Designing a minibinder for esterase FPY3

How does a small protein grip a surface where oily side chains sit beside charged ones? This mostly helical site on esterase FPY3 from Fusarium mangiferae poses that problem: covering nonpolar groups is generally favourable, while stripping water from charged neighbours carries a cost.

The target sequence is: MRILCLHGMGTNSKVLEMQTSALRHQLSHSQSHKYEYVDGGEPMPPAPGIEAFIGQDESLAYYHPHSAKSILTAIDDLWEYIAEEGPFDGVLGFSQGASLAAMIIARAHHSDPPPFQFAIFFCAGLPYCEKSLSAGEVKFLRAEATQGPVIHVPTAHIFGKKDPDVSYSKAMTELCHPWGRVLLDHGAGHEIPRVPVETVDDMARAVEKVVTKAVIGQ

The starting minibinder is: SEKERIEFNALKIKLLYKLIKEEPEITEDDEKMIIKVLRKIPREDREKIEEAVGEHKEFAKGAFKIVDAIADGASEDDLLKMVKALVKQAKAD

Predicted complex (target, then binder):
């Protein structure tokens, strides 16, 4: 499977590759995936707690979270990237990267084929309402404002109860079709755990289940 | 190609069996999705698909009874009963 990987705000592709290293190793026992990373185009202050890992590398974002124009530009740029470099089988996103992936999928929810056959969301923020963005207003897309799910591909929702923003990750699940979604609370914070092995196994099982559901639903 | 179609549909049935075995609870929404998956399985390829499934051939035979019922216009209630029986058989393995 070709999996497009989208990093969090104030990080980069190298950080996401390191964050996913234990999971990717565990998945390699059962599934063969090609992970393809794309850096955000916006310089950003380093995310809290990653300064030692980022060293001299740039800290980046896909968009500025309070600018409707920045967010729309990021959606359009990723849309064009997928058209040029795809097709991809799936998307993996961390935090802002997960929210951006969700906005792409929501934009295309009536498309056949969809831009991705599955999504893996780590510590996701809520996506924004694209109609509101087009009117210059930054507003979250919430399930209460939709007529049923807007994300129909299988989705893994992996988050931690100690994440201060976990309520956004939980709210995001309500935008997704219940059959296709797989939820995992890894018990930690705003991170992708690399230990203990049992937690990495649980994350790998969640991803495998989502990939399996994507194949079955073809 | 015919070979690719047979192998893909056999893979779908094998993965469906694995999902049923691994899920602690199969809900009514899951049962409806199983029907939707089985609706896409070509009944005319039954013998070749069952053979390609191999180890879980008995599960594949049970799945094809549902494929037949779908093609014969069975009600959703009858299909759900058949899916419940297929799930019960798979979990008993």
């Amino acid at each position: 499977m070709r999996i497009l990987c989208l990093h969090g705000m104030g990080t980069n592709s190298k950080v996401l590759e390191m964050q996913t290293s234990a999971l990717r190793h565990q998945l390699s026992h059962s599934q063969s995936h090609k992970y393809e990373y794309v850096d955000g185009g916006e310089p950003m202050p380093p995310a809290p707690g990653i300064e030692a890992f980022i060293g001299q590398d740039e800290s980046l974002a896909y968009y500025h979270p309070h600018s409707a124009k920045s967010i729309l530009t990021a959606i359009d740029d990723l849309w064009e990237y997928i058209a040029e470099e795809g097709p991809f089988d799936g998307v993996l996103g961390f935090s802002q990267g997960a929210s951006l992936a969700a906005m792409i999928i929501a934009r295309a929810h009536h498309s056949d084929p969809p831009p991705f056959q599955f999504a893996i969301f780590f510590c996701a923020g809520l996506p924004y309402c694209e109609k509101s963005l087009s009117a210059g207003e930054v507003k979250f897309l919430r399930a209460e404002a939709t007529q049923g799910p807007v994300i129909h591909v299988p989705t893994a929702h992996i988050f931690g109860k100690k994440d201060p923003d976990v309520s956004y990750s939980k709210a995001m699940t309500e935008l997704c079709h219940p059959w296709g979604r797989v939820l995992l609370d890894h018990g930690a914070g705003h991170e992708i755990p690399r230990v203990p092995v049992e937690t990495v196994d649980d994350m790998a099982r969640a991803v495998e289940k989502v990939v399996t559901k994507a194949v079955i639903g073809q | 190609s015919e070979k690719e179609r047979i192998e893909f549909n056999a893979l779908k049935i094998k993965l469906l069996y694995k999902l049923i075995k691994e899920e602690p609870e199969i809900t009514e929404d899951d049962e409806k999705m199983i029907i939707k998956v089985l609706r896409k399985i070509p009944r005319e390829d039954r013998e070749k698909i069952e053979e390609a499934v191999g180890e879980h051939k008995e599960f594949a035979k049970g799945a094809f009874k549902i494929v037949d019922a779908i093609a014969d216009g069975a009600s959703e209630d009858d299909l759900l009963k058949m899916v419940k029986a297929l799930v019960k058989q798979a979990k008993a393995d």

Nothing here is measured in a lab; every structure and outcome is a computational prediction.

The binder has 93 residues, and every target residue mentioned has a higher number. Initially, the binder's first helix lays Phe8, Lys12, Leu15 and Leu19 along target Thr212, Val215, Ile216 and Gln218, and Glu23 in the following loop pairs with Lys209. On its second helix, Asp30 and Met33 touch Trp179, Val37 touches Ile216, and Lys40 hydrogen-bonds to the Gly217 backbone. Each candidate is made from, and compared with, the best design so far, called the incumbent.

Q: How does Val37Phe alter the way the binder recognises the target?

A: Predicted recognition improves slightly, and the edit is kept. Valine touches only Ile216, whereas phenylalanine also reaches Trp179 and Gly217. The larger ring probably covers more nonpolar surface.

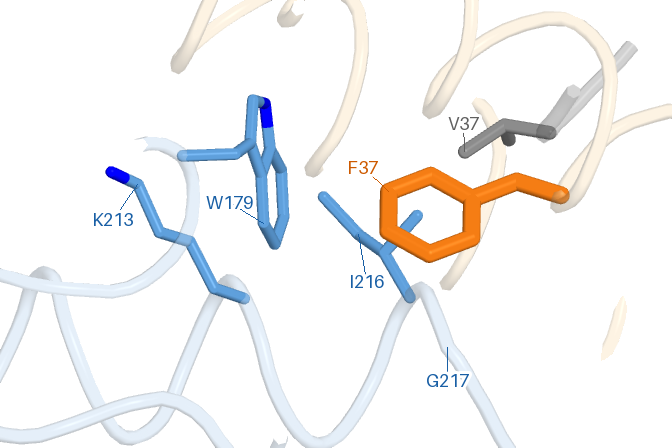
Val37Phe, with the old side chain gray, the new one orange, and target Trp179, Lys213, Ile216 and Gly217 blue. These views use one predicted model apiece and draw its polar contacts as dashes; the text follows the consensus of the predictions, so the two can differ.

Q: Would the Met33Tyr variant outcompete the incumbent for the target?

A: No, it is predicted to lose, so methionine stays. Met33 rests against Trp179, but the tyrosine variant cannot be placed reliably on the target, leaving no new contacts to explain the loss.

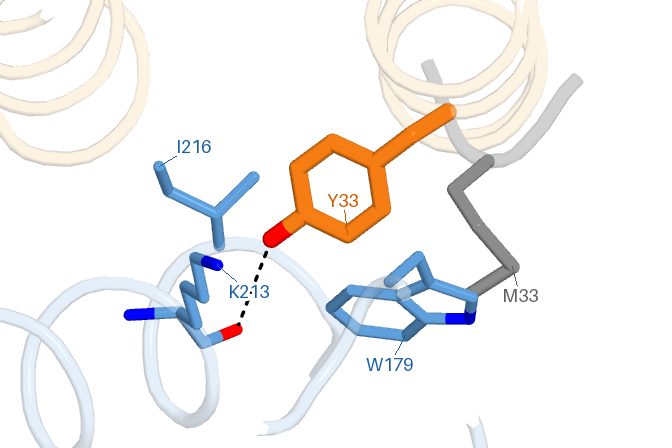
Met33Tyr with target Trp179, Lys213 and Ile216.

Q: Claim: the Asp30Met variant is a better binder than the incumbent. Agree or disagree?

A: Disagree; it is predicted to bind worse and is dropped. In the incumbent, Asp30 touches and hydrogen-bonds to Trp179. The variant's placement is uncertain, perhaps because methionine poorly replaces that polar interaction.

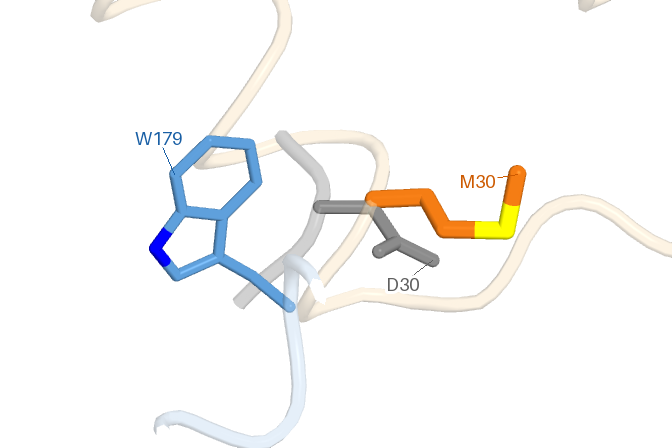
Asp30Met with target Trp179.

Q: Does Met33Phe cost us anything in binding to the target?

A: No, it gains slightly in predicted binding and becomes the incumbent. The ring keeps Trp179 and adds Lys213 and Ile216. Nearby, binder Asp29 meets Pro178, and Asp30 forms salt bridges with Lys209 and Lys213. In exchange, Asp30 and Phe37 no longer lean on Trp179, and Leu15 leaves Thr212, which may explain why the gain is small.

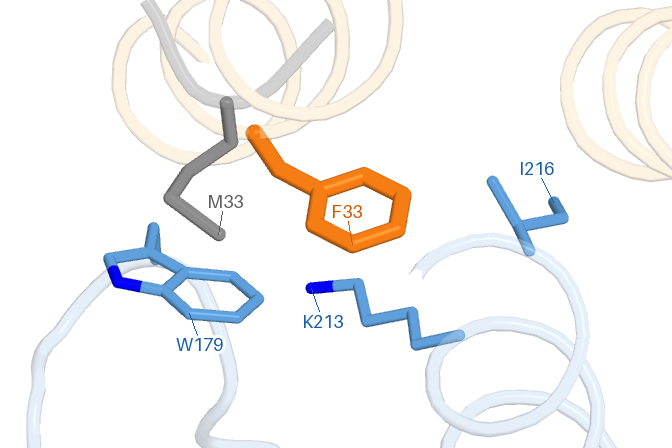
Met33Phe with target Trp179, Lys213 and Ile216.

Q: Does Glu23Asp + Asp30Glu + Phe37Val + Arg43Lys compromise binding relative to the incumbent?

A: No, predicted binding is about equal, and the incumbent stays. The swapped acids retain their salt bridges, Val37 still touches Ile216, and position 43 on the third helix makes no lasting contact. Glu30 now also rests on Lys213 and Phe33 on Gly217, while Leu19 loses Thr212 and Lys40 loses its hydrogen bond. Gains and losses may cancel.

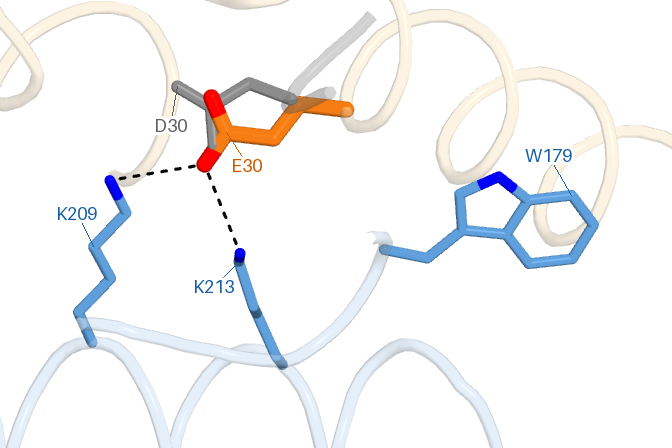
Asp30Glu with target Trp179, Lys209 and Lys213.

Q: What change in predicted affinity results from Glu7Lys?

A: Predicted affinity holds steady, and the edit is not kept. Neither side chain engages the target from this first-helix position, which probably explains why reversing the charge matters little. Leu19 loses its Thr212 contact without evident cost.

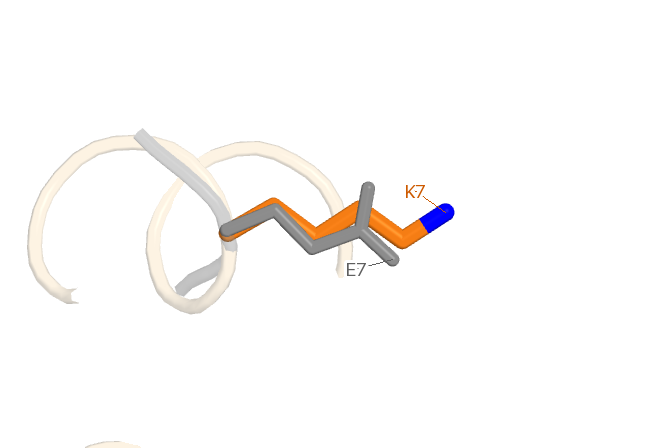
Glu7Lys, with no target residue close enough to draw.

Q: How does Glu23Trp alter recognition of the target?

A: Predicted recognition is essentially unchanged, so Glu23 stays. Glutamate touches Lys209 and pairs with its charge, whereas tryptophan lies against Arg205 and Lys209. Contact with these long side chains may offset the missing salt bridge.

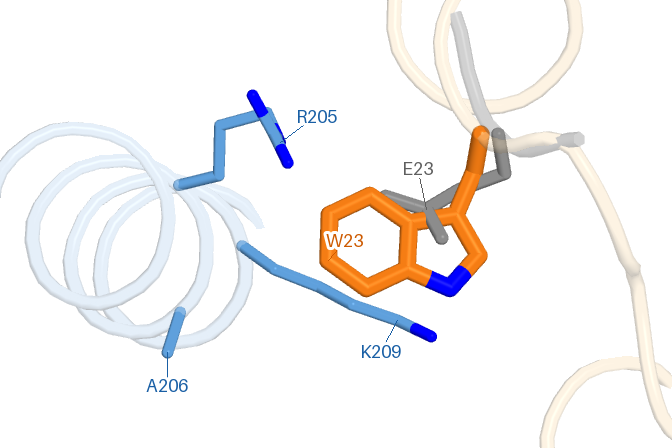
Glu23Trp with target Arg205, Ala206 and Lys209.

Q: Would the Phe33Glu variant outcompete the incumbent?

A: No, it is expected to lose and is set aside. Glutamate keeps Trp179 and hydrogen-bonds to His177, but gives up Lys213 and Ile216. Although Leu15 and Leu19 gain contacts, other losses include the salt bridge from Asp30 to Lys209. A new hydrogen bond seems insufficient payment for putting a charge where a ring covered nonpolar surface.

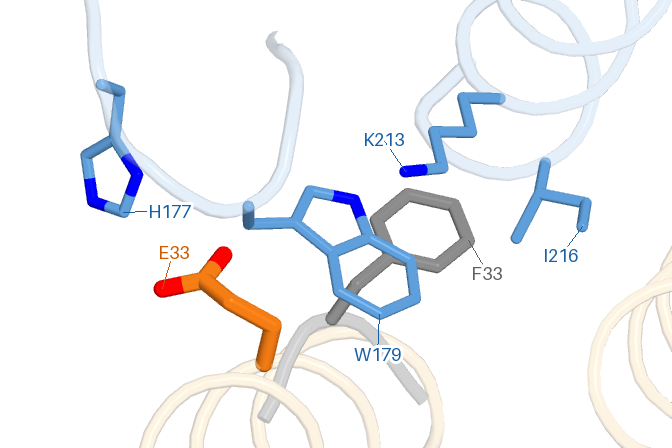
Phe33Glu with target His177, Trp179, Lys213 and Ile216.

Q: Claim: Phe37Val alone makes a better binder than the incumbent. Agree or disagree?

A: Disagree; modelled binding is worse, and Phe37 remains. Both residues touch Ile216, but with valine, Leu15 shifts from Val215 to Thr212, Glu23 stops resting on Lys209, and Asp29 leaves Pro178. The ring may help seat the whole binder. This same edit appears in an earlier, neutral combination, whose other edits apparently compensate for it.

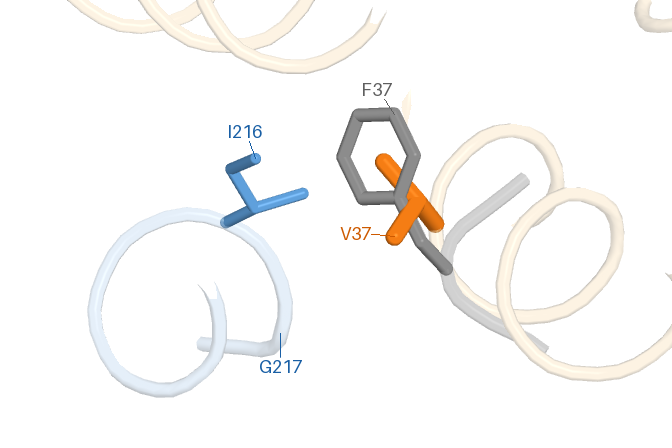
Phe37Val with target Ile216 and Gly217.

Q: Does Asp30Trp cost us anything in binding?

A: Yes, much predicted binding is lost, and Asp30 stays. Aspartate pairs with Lys209 and Lys213, while the variant has no dependable bound arrangement. Like methionine, tryptophan removes the negative charge that glutamate preserves, suggesting that this position needs an acid.

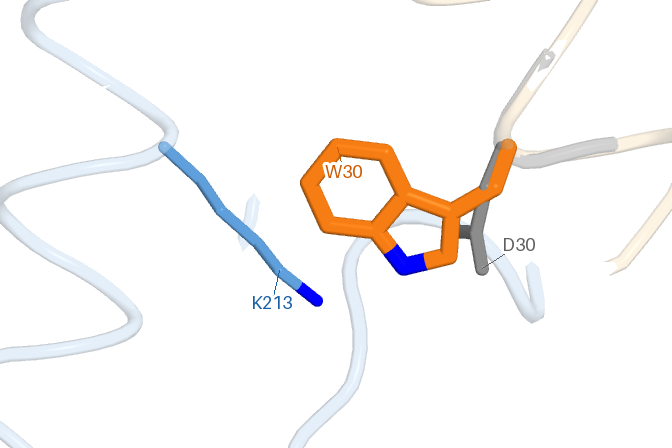
Asp30Trp with target Lys213, the old binder overlaid on the new pose.

Q: Does Leu19Ser compromise binding relative to the incumbent?

A: Yes, predicted binding suffers greatly, and the candidate is dropped. Leu19 touches Thr212, and the serine variant cannot be placed with confidence. Other candidates lose that contact harmlessly, so it hardly explains the result. Leucine's oily bulk may also support the binder's own helices.

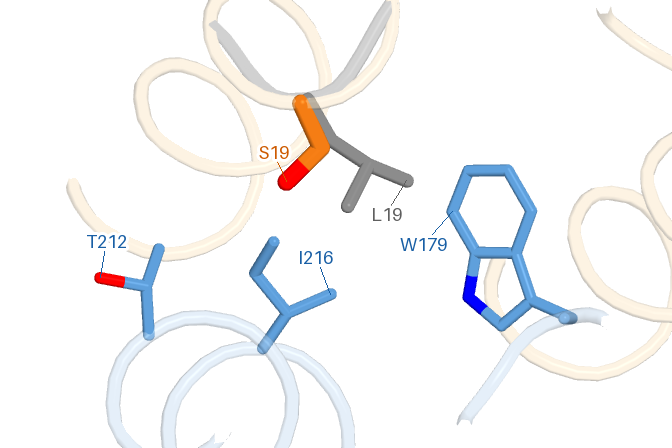
Leu19Ser with target Trp179, Thr212 and Ile216, the old binder overlaid on the new pose.

Q: What happens to predicted affinity with Lys12His + Leu16Ile + Leu19Gln + Glu23Asp?

A: It falls sharply, and the incumbent stands. Lys12 and Leu16 normally touch Ile216, with Lys12 also hydrogen-bonding to the Gln218 backbone, while Leu19 meets Thr212 and Glu23 pairs with Lys209. The variant's contacts are uncertain. Another polar residue at position 19 is a reasonable suspect, but the edits cannot be separated.

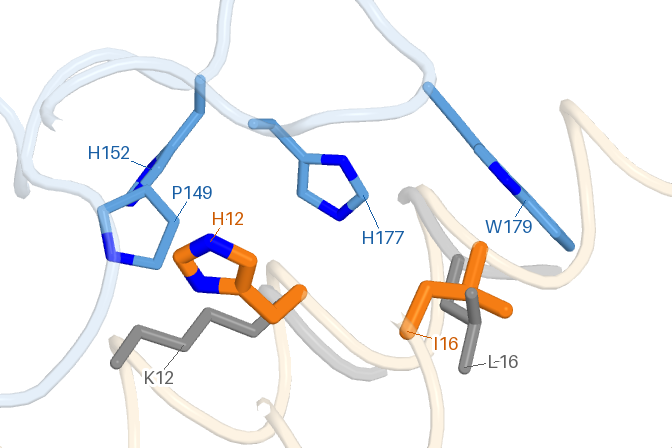
Lys12His + Leu16Ile with target Pro149, His152, His177 and Trp179, the old binder overlaid on the new pose.

Q: How does Lys48Leu alter the way the binder recognises the target?

A: Modelled recognition is about the same, so Lys48 stays. Neither residue makes lasting contact from the third helix, and Leu19 again leaves Thr212 with little consequence.

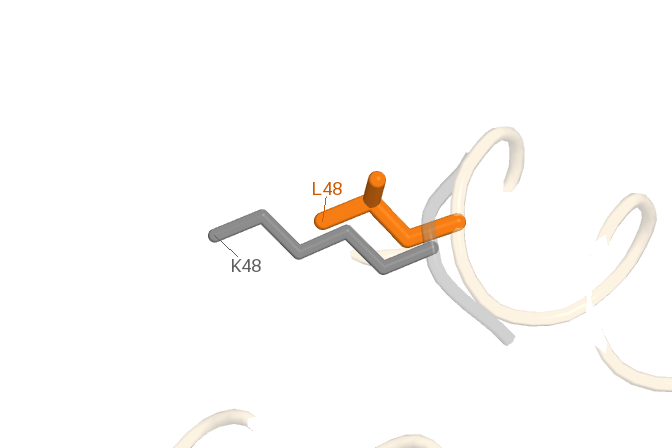
Lys48Leu, with no target residue close enough to draw.

Q: Would the Phe37Leu variant outcompete the incumbent?

A: No, it is predicted to lose, and Phe37 is retained. Phenylalanine sits against Ile216, while the leucine variant has no clear placement. Together with the valine result, this suggests that ring size or shape matters beyond oiliness.

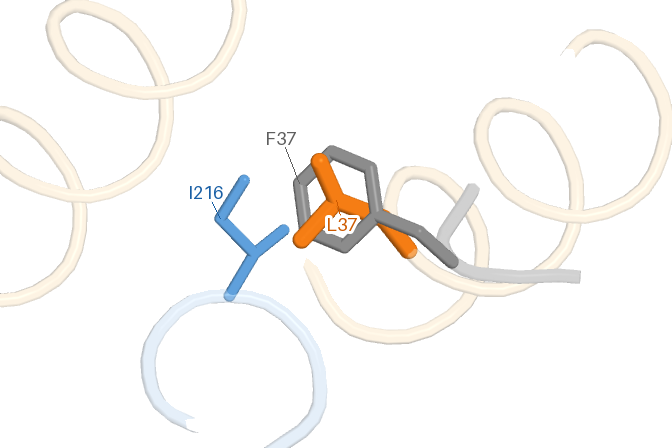
Phe37Leu with target Ile216.

Q: Claim: Leu15Glu + Asp29Arg + Phe33Ala + Lys40Thr makes a better binder. Agree or disagree?

A: Disagree; it is predicted to bind far worse and is discarded. The edits put a charge where Leu15 meets Val215 and Ile216, reverse the charge beside Pro178, remove the ring on Trp179, and shorten the side chain bonding to Gly217. Any could contribute, and no trustworthy arrangement emerges to distinguish them.

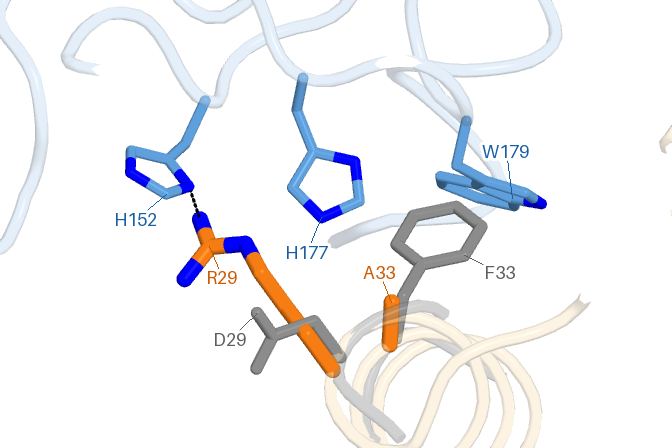
Asp29Arg + Phe33Ala with target His152, His177 and Trp179, the old binder overlaid on the new pose.

Q: Does Leu11Tyr + Phe33Tyr + Lys48Ile + Gly54Asp cost us anything in binding?

A: No, it gains greatly in predicted binding and becomes the incumbent. Tyr33 keeps Trp179 and Lys213, trades Ile216 for Pro154 and Gly180, and hydrogen-bonds to the Lys213 backbone. On the first helix, Tyr11 grazes Val215 where leucine had no lasting contact, and Phe8 gains Val215. Position 48 and loop position 54 remain unengaged.

Tyr33 is tempting to credit, yet the earlier Met33Tyr candidate fares poorly and differs from this one only at positions 11, 48 and 54. Any benefit from Tyr33 therefore seems to depend on at least one accompanying edit.

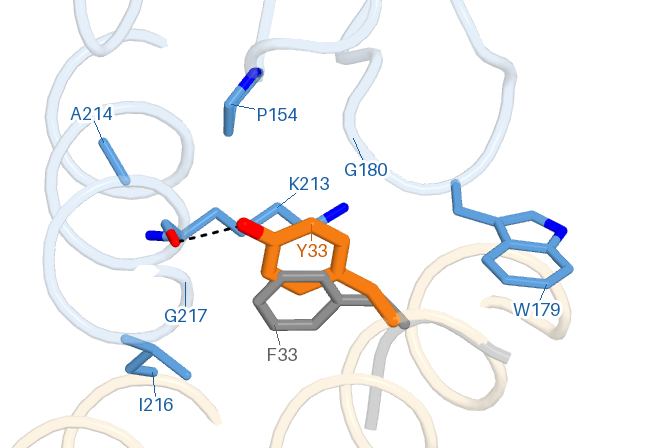
Phe33Tyr with target Pro154, Trp179, Gly180, Lys213 and Ile216.

Q: Does Pro24Gln + Asp30Ile + Lys32Gly + Tyr33Lys compromise binding relative to the incumbent?

A: Yes, predicted binding is far worse, and the incumbent stays. Loop residue Pro24 has no steady target partner, but the other edits remove Asp30's charge and the Lys32 and Tyr33 side chains lying on Trp179. Glycine may also loosen the helix. The variant's placement is unreliable, and no single edit can be blamed.

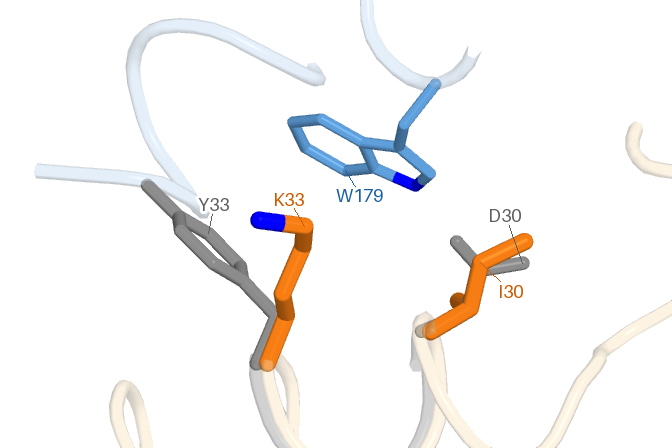
Asp30Ile + Tyr33Lys with target Trp179, the old binder overlaid on the new pose.

The best design overall carries Leu11Tyr + Met33Tyr + Val37Phe + Lys48Ile + Gly54Asp. It has a confidently modelled interface and is predicted to bind far better than the start.

Its sequence is: SEKERIEFNAYKIKLLYKLIKEEPEITEDDEKYIIKFLRKIPREDREIIEEAVDEHKEFAKGAFKIVDAIADGASEDDLLKMVKALVKQAKAD

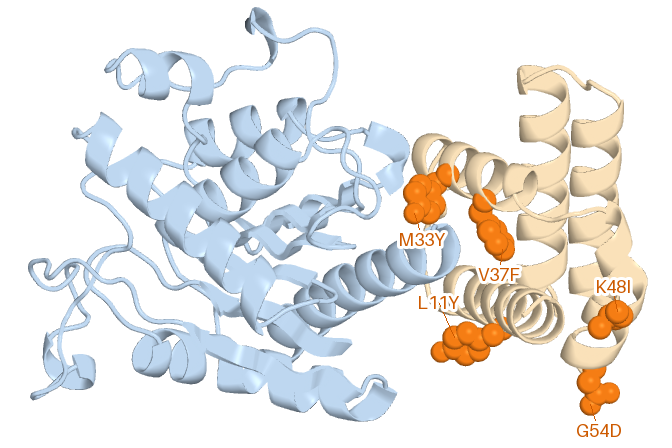
The final complex, with the target pale blue, the binder pale orange, and side chains that differ from the start as orange spheres.

For this target, the predictions favour aromatic rings at binder positions 33 and 37, covering target Trp179 and Ile216. Phenylalanine suits both, while Tyr33 is favoured only alongside its companion edits. They also favour an acid at position 30 facing Lys209 and Lys213, and leucine at 19. Phe8, Lys12, Leu15 and Leu16 cover the Val215 and Ile216 patch, and Lys12 and Lys40 bond to the target backbone, though none of these is tested alone. Positions 7, 23 and 48 appear more tolerant. The predictions argue against a nonpolar residue at 30, a charge at 33, a smaller aliphatic side chain as a lone edit at 37, and a polar residue at 19.